The target is a thioredoxin domain-containing protein from Bradyrhizobium: MIRLVLILCALATWTPVRAADFVPSAPKEIDYVVRDRNGDGHAAAEFAARLTVLHFWASWCVPCRVELPALSALQSDLGREGVRVVAVSIDRLGWDAIDRTTSKLGVRDLELYHDRDREAAVALDVAALPTTILVDAQGREVARMRGQGEWTDPGLRRELLSFVSR

The starting design is an 82-residue minibinder: MKYKKALIKALKDLNIDADYDDLKMKELDDDDDDYEIYAFSFLNDEGFYYGYLSVDEENEIYFEVYTDDGSPAAFDNVKFKQ

A model of the two together, with the target as the first chain:
């Protein structure tokens, strides 16, 4: 194998996806507003859980679409453990693009919000897609991951559960 | 390629250099009704990059760029003008 990138044109699914890791940080209070389907704003406090998995994506983002089904499975599997997945799209095209994409992927159980003007992404310094922010029960960011996660991996799930303490 | 120059300009605005001759770009056969999607790659003095460019019905282009190890390097969107 000369390099994974040298076979870019040979395979339709050739992208060498390396699972990203969460980078822990000192807990930091965060504020943000995201919008529901009616355009109504919802503030950070409304998403409180033992652990909130705040996930930024877009329908035009290829690796974001690839991982969305696994994020839906994460919510289904770990919801009883106090893990709440909140998926925030930065799509300029709005809910038509979001809903078509999630429908094509068979994703039915994700809690979806919209950040059309990138207000939340800017407030949280989201500079890459996908980006996942872990928020503790006190509404503080405790870790983030830039890039695709291996959401079905037992190691990653064990790491998530280690943040659920309390 | 129709979007290649626009991509190179957008990348340069983010301080990522891509020469026209070094940038490879291929349309993906993706069953996506909202976007026309391309894969791209290039090599510059900093290393190898790859990414995706998507075009919506309003001629807005969206792109995402990764370094060799799959780490995201940048994303942005710009209006495409022919």
């Amino acid at each position: 194998m000369i390099r994974l990138v040298l076979i870019l044109c040979a395979l339709a699914t050739w992208t060498p996806v390396r699972a990203a890791d969460f980078v822990p940080s000192a807990p930091k209070e965060i504020d943000y507003v995201v919008r529901d389907r009616n355009g109504d704003g919802h503030a950070a406090a409304e998403f409180a859980a033992r652990l909130t998995v705040l996930h930024f994506w877009a329908s035009w983002c290829v690796p974001c679409r690839v991982e969305l089904p696994a994020l839906s499975a994460l919510q289904s599997d770990l919801g009883r453990e106090g893990v709440r997945v909140v998926a925030v799209s930065i799509d300029r095209l709005g809910w038509d693009a979001i809903d078509r994409t999630t429908s094509k992927l068979g994703v039915r159980d994700l809690e979806l919000y919209h950040d059309r003007d990138r207000e939340a992404a800017v407030a949280l310094d989201v500079a890459a897609l996908p980006t996942t922010i872990l928020v503790d029960a006190q509404g503080r960011e405790v870790a983030r991951m830039r890039g695709q996660g291996e959401w079905t991996d037992p190691g990653l799930r064990r790491e998530l559960l280690s943040f659920v303490s309390r | 390629m129709k979007y290649k120059k626009a991509l190179i300009k957008a990348l340069k605005d983010l301080n990522i250099d891509a020469d026209y001759d070094d940038l490879k770009m291929k349309e993906l056969d993706d069953d996506d009704d909202d976007y026309e999607i391309y894969a791209f790659s290039f090599l510059n003095d900093e290393g190898f990059y790859y990414g995706y460019l998507s075009v919506d019905e309003e001629n807005e282009i969206y792109f995402e760029v990764y370094t060799d190890d799959g780490s995201p390097a940048a994303f942005d969107n710009v209006k495409f003008k022919q």

The site centres on the target's W60, C61, V62 and P63, together with the loop from A127 to L129. Around this largely hydrophobic patch stand the target's R65, R92, R100, R118 and R146. The binder meets the patch with aromatic side chains, mostly from its strands, and part of the positive rim with acidic ones.

The structures here are computed rather than measured, as is every verdict on whether a mutation helps binding, harms it or leaves it alone. Each candidate is made from the best design so far, the template, and compared with it.

What happens with I to S at position 37 and N to G at position 77? The binder's I37, on strand 2, grazes target V62 and R65, while N77, on strand 5, hydrogen-bonds to target R118. The candidate ranks worse and has no reliable modelled pose. Both replacements may suit a strand less well, but their effects cannot be separated.

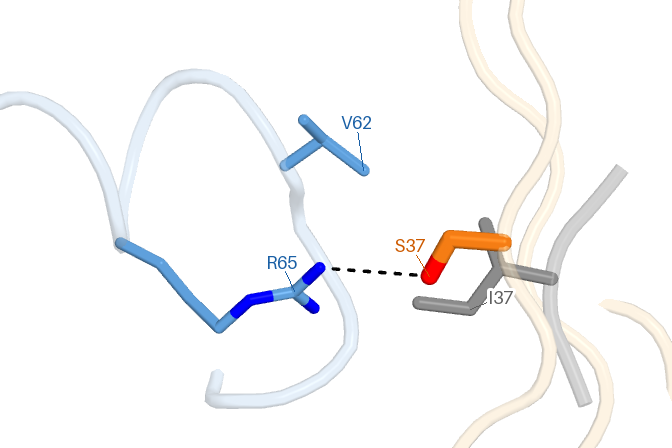
I to S at position 37 near target V62 and R65, with the old side chain gray, the new one orange and target residues blue. These views use one predicted model apiece and draw its polar contacts as dashes; the text follows the consensus of the predictions, so the two can differ.

How about Y to N at position 52, where a strand 3 tyrosine rests on target V62 and P63? The predicted effect is strongly negative. The binder cannot be placed with confidence, probably because a small polar amide cannot cover that hydrophobic surface as a ring does.

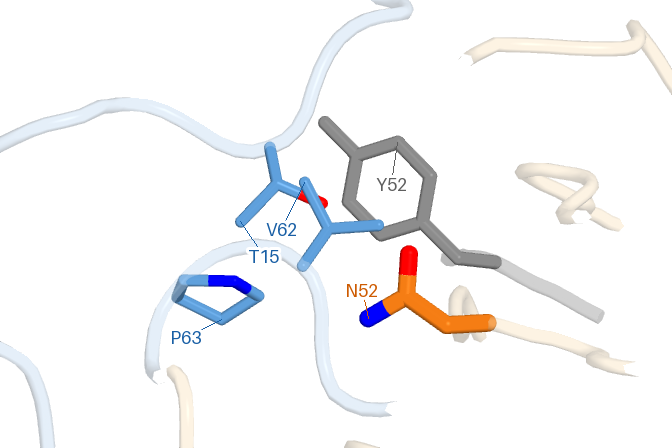
Y to N at position 52, with target T15, V62 and P63.

What follows from Y to L at position 35 with E to W at position 58? Both lie in loops: the tyrosine hydrogen-bonds to target S59 and lies against S59 and W60, and the glutamate pairs with target R92. This candidate ranks far worse, and its pose is uncertain. Losing either polar interaction could be responsible.

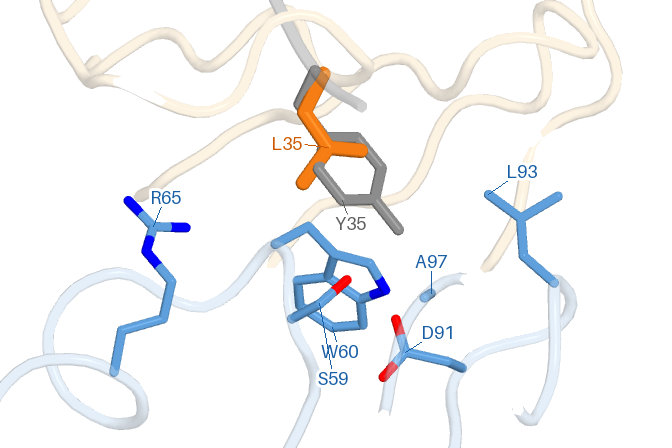
Y to L at position 35, with target S59, W60 and their neighbours.

On strand 4, what do E to F at position 60 and Y to W at position 62 do? The glutamate leans on target R92, and the tyrosine hydrogen-bonds to that arginine while touching target W60. The pair ranks worse. No dependable pose emerges, so crowding by the larger rings is only a guess.

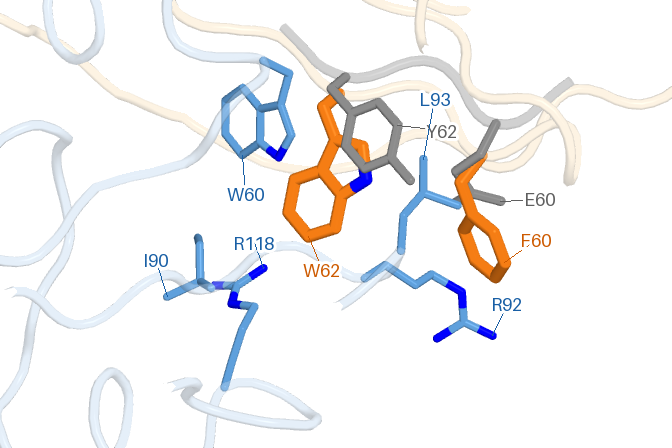
E to F at position 60 and Y to W at position 62, near target W60 and R92.

What about P to A at position 72, a loop proline lying against target A128, R146 and G147? The candidate ranks far better and becomes the template. Alanine still touches A128 and R146, and its backbone now hydrogen-bonds to that of R146. Binder F75 gains a backbone-to-backbone bond with target A127, and binder E64 reaches target W60. Proline has no amide hydrogen to donate, so replacing it probably lets the two main chains pair.

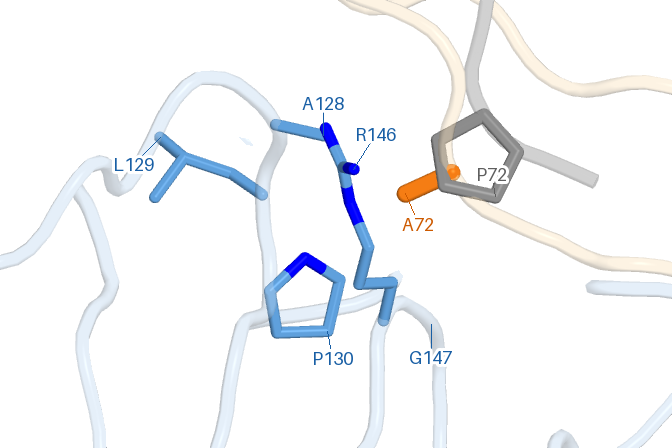
P to A at position 72, with target A128, R146 and G147.

How does N to E at position 77 fare, given the asparagine's hydrogen bond to target R118? Its predicted effect is negative. Glutamate forms salt bridges with target R92 and R118, but R92 loses its salt bridge to binder D56, its packing with E60 and its hydrogen bond to Y62. The new charge seems to draw the arginine from its existing partners.

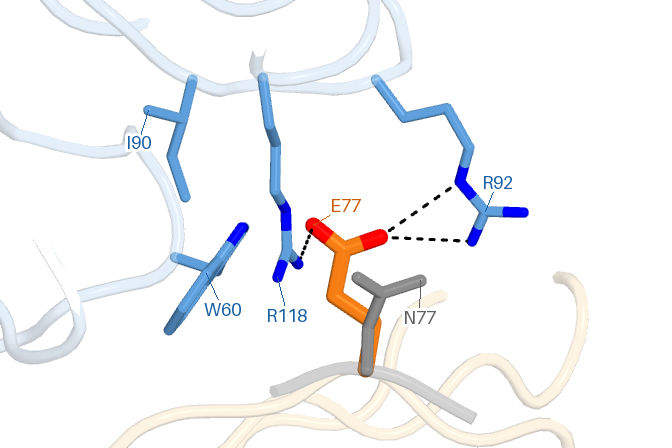
N to E at position 77, with target R92 and R118.

And E to F at position 58, where the loop glutamate now only brushes target R92? The ranking is about level, so the template stays. The ring settles on target L93 while binder Y62 loses its hydrogen bond to R92, and the two changes may cancel.

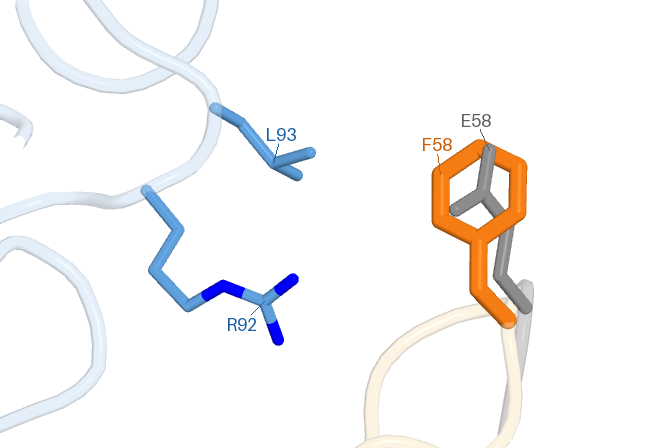
E to F at position 58, with target R92 and L93.

What comes of E to I at position 60, replacing the glutamate that lies along target R92? It ranks far worse. Isoleucine finds no lasting contact. Although binder D30 gains a salt bridge to target R65, binder D56, E64 and N77 lose interactions with target R92, P63 and R118, respectively. A purely hydrophobic side chain may unsettle this polar network.

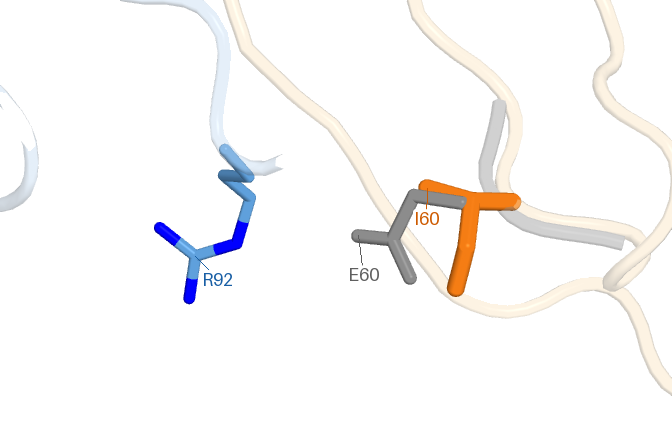
E to I at position 60, beside target R92.

The binder's loop residue S71 skims target R146, so what does S to D at position 71 bring? A strongly negative predicted effect, with no trustworthy pose. Despite the nearby positive charge, aspartate may disturb the loop that pairs with the target's backbone.

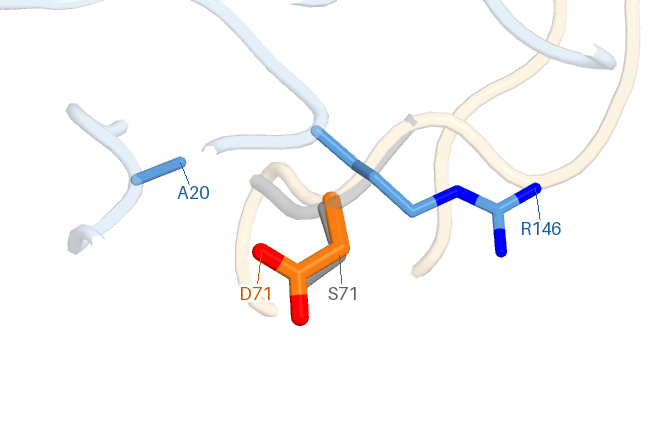
S to D at position 71, overlaid on the template's pose, with target A20 and R146.

Where do D to T at position 34 and Y to E at position 52 lead? The loop aspartate forms salt bridges with target R100 and K104, and the tyrosine covers target V62 and P63. The candidate ranks far worse and cannot be reliably positioned. This echoes the earlier loss of the ring at 52, though removing the acid at 34 may contribute.

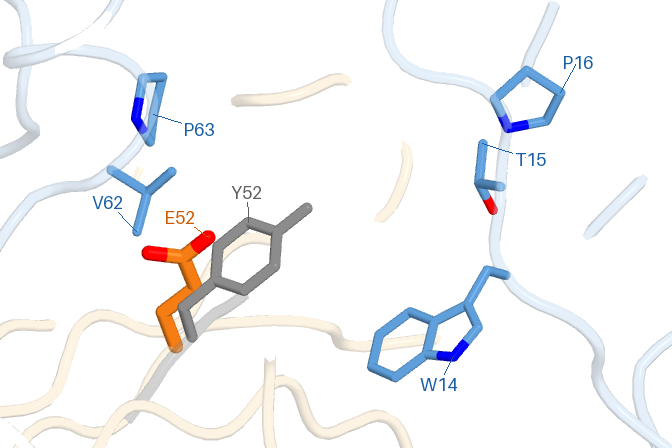
Y to E at position 52, with target W14, V62 and P63.

What of S to W at position 71, in place of the serine's glancing contact with target R146? The predicted effect is again strongly negative. Tryptophan does lie against R146, and binder D30 pairs with target R65, so the contacts do not explain the result.

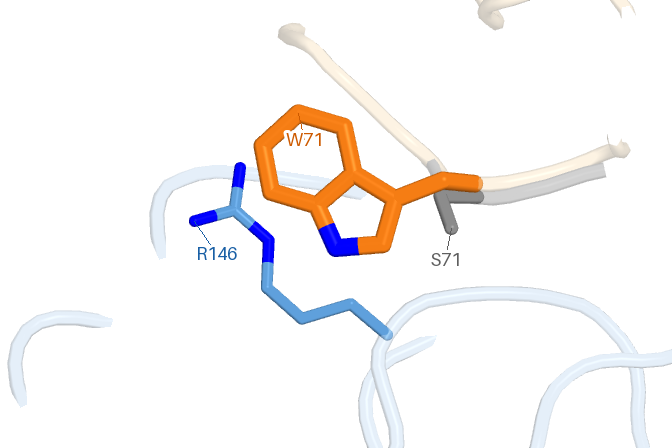
S to W at position 71, beside target R146.

How do E to T at position 64 and S to T at position 71 fare together? The strand 4 glutamate touches target W60, C61 and P63 and hydrogen-bonds to the backbone of V62, while the serine skims target R146. This candidate ranks better, and both mutations join A72 in the template. T64 keeps contact with target W60 and C61, T71 still only grazes R146, and binder I37 closes onto target V62. A compact, uncharged residue may suit the hydrophobic centre, but neither mutation is tested alone.

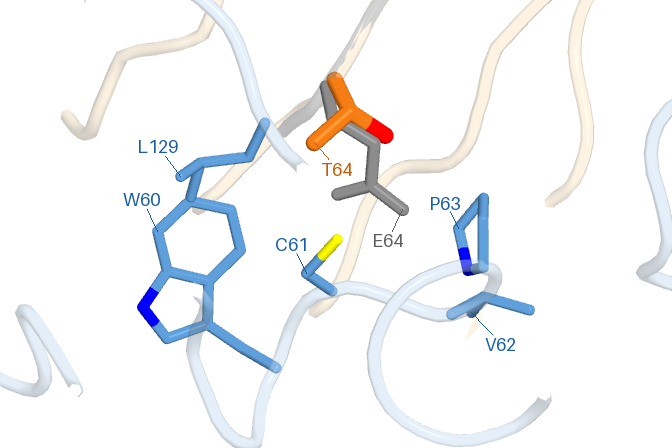
E to T at position 64, with target W60, C61, V62 and P63.

What does one extra methylene do in D to E at position 56, where the strand 3 aspartate lightly touches target R92 and L93? The candidate ranks far worse. Glutamate rests on L93, but binder Y35 and Y52 lose their packing with target S59 and W14, respectively. The longer side chain may shift how the whole binder sits.

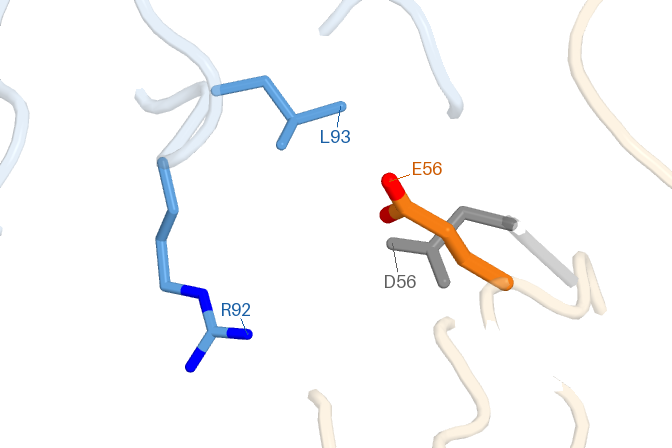
D to E at position 56, with target R92 and L93.

What about Y to E at position 50 with Y to F at position 62? Binder Y50, on strand 3, lies on target P16, and Y62 touches target W60 and hydrogen-bonds to R92. The predicted effect is negative. E50 holds no stable contact, and F62 keeps the packing without the hydrogen bond, while binder E60 gains a salt bridge to R92. Either the lost ring or the lost hydroxyl could matter.

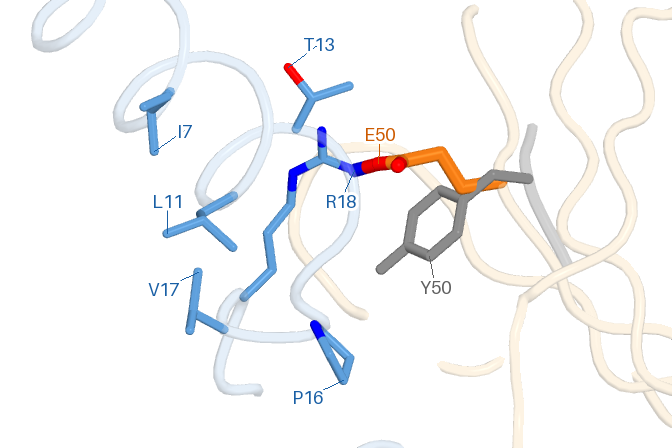
Y to E at position 50, with target P16 and its neighbours.

What if E to T at position 60 accompanies N to E at position 77, replacing residues that touch target R92 and hydrogen-bond to R118, respectively? The ranking hardly moves, and the template is kept. T60 only brushes R92, while E77 bridges to both arginines. Since E77 alone ranks worse, removing the acid at 60 may ease competition for R92, though the templates also differ.

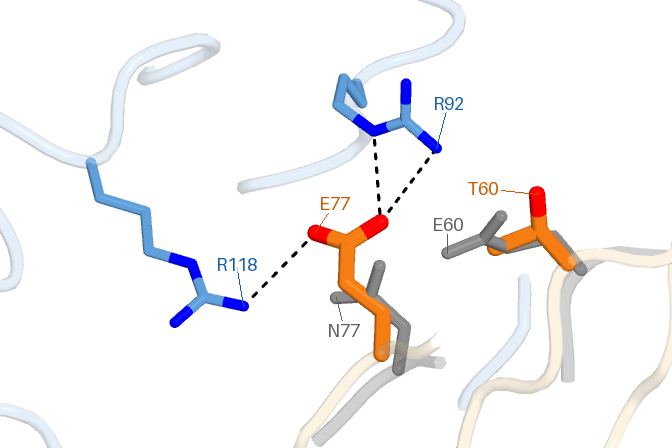
E to T at position 60 and N to E at position 77, with target R92 and R118.

How do Y to M at position 35 and Y to G at position 62 turn out? Both tyrosines touch target W60, and they hydrogen-bond to target S59 and R92, respectively. The pair ranks worse. Methionine still meets W60, glycine scarcely does, and binder Y52 leaves target W14. New interactions of binder Y50, E60 and N77 with target T15, R92 and W60, in that order, apparently cannot make up for the rings and their hydroxyls.

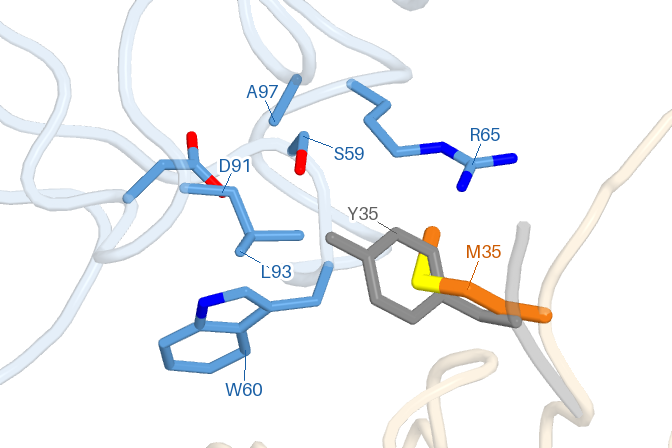
Y to M at position 35, with target S59, W60 and their neighbours.

What do D to E at position 30 and D to S at position 33 change? In this binder loop, D30 pairs with target R65 and D33 grazes target K104. The predicted effect is roughly neutral, and neither is kept. E30 preserves the salt bridge and S33 the faint contact, suggesting a tolerant edge.

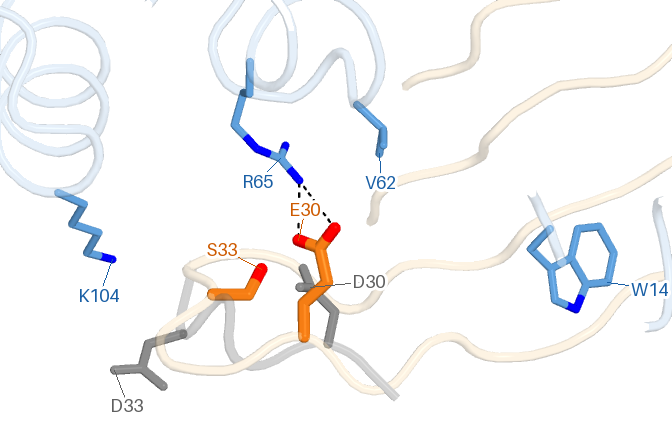
D to E at position 30 and D to S at position 33, with target R65 and K104.

And M to I at position 25, a strand 1 residue with no persistent target contact? It ranks about the same, leaving the template unchanged. Isoleucine makes no lasting contact either, which probably explains the indifference.

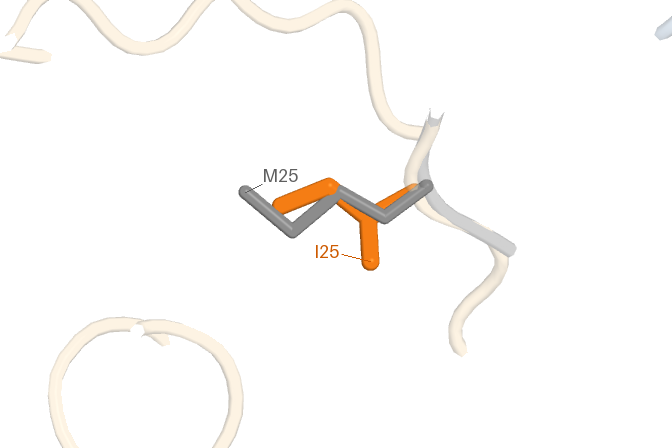
M to I at position 25, with no target residue near enough to draw.

The best design overall carries P to A at position 72, E to T at position 64 and S to T at position 71. It ranks far better than the start, with a confidently predicted interface: MKYKKALIKALKDLNIDADYDDLKMKELDDDDDDYEIYAFSFLNDEGFYYGYLSVDEENEIYFTVYTDDGTAAAFDNVKFKQ

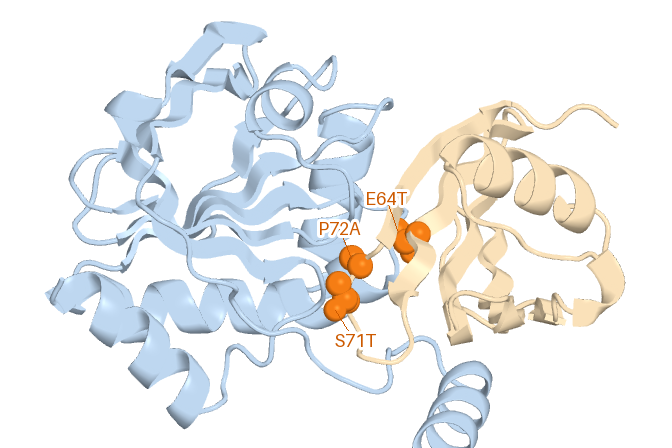
The final complex, with the target pale blue, the binder pale orange and the mutated side chains as orange spheres.

What, then, does this target want? The predictions favor aromatic cover for its hydrophobic centre: binder Y35, Y62 and F75 around target W60, Y52 and Y66 on target P63, and Y50 on target P16. The clearest evidence is for Y52, while Y66 and F75 are supported by modelled contacts alone. They also favor a residue at 72 that, like alanine, can offer a backbone hydrogen bond to target R146, and compact, neutral threonines at 64 and 71, taken together.

At the rim, the favored design sets acids at 30, 32 and 34 against target R65, R100 and K104, and keeps polar residues at 60 and 77 beside target R92 and R118. The predictions argue against stripping the interface tyrosines, and against proline at 72, aspartate or tryptophan at 71, isoleucine at 60 and a longer acid at 56. An added salt bridge is not enough to improve predicted binding here, especially when the arginine already has partners to lose.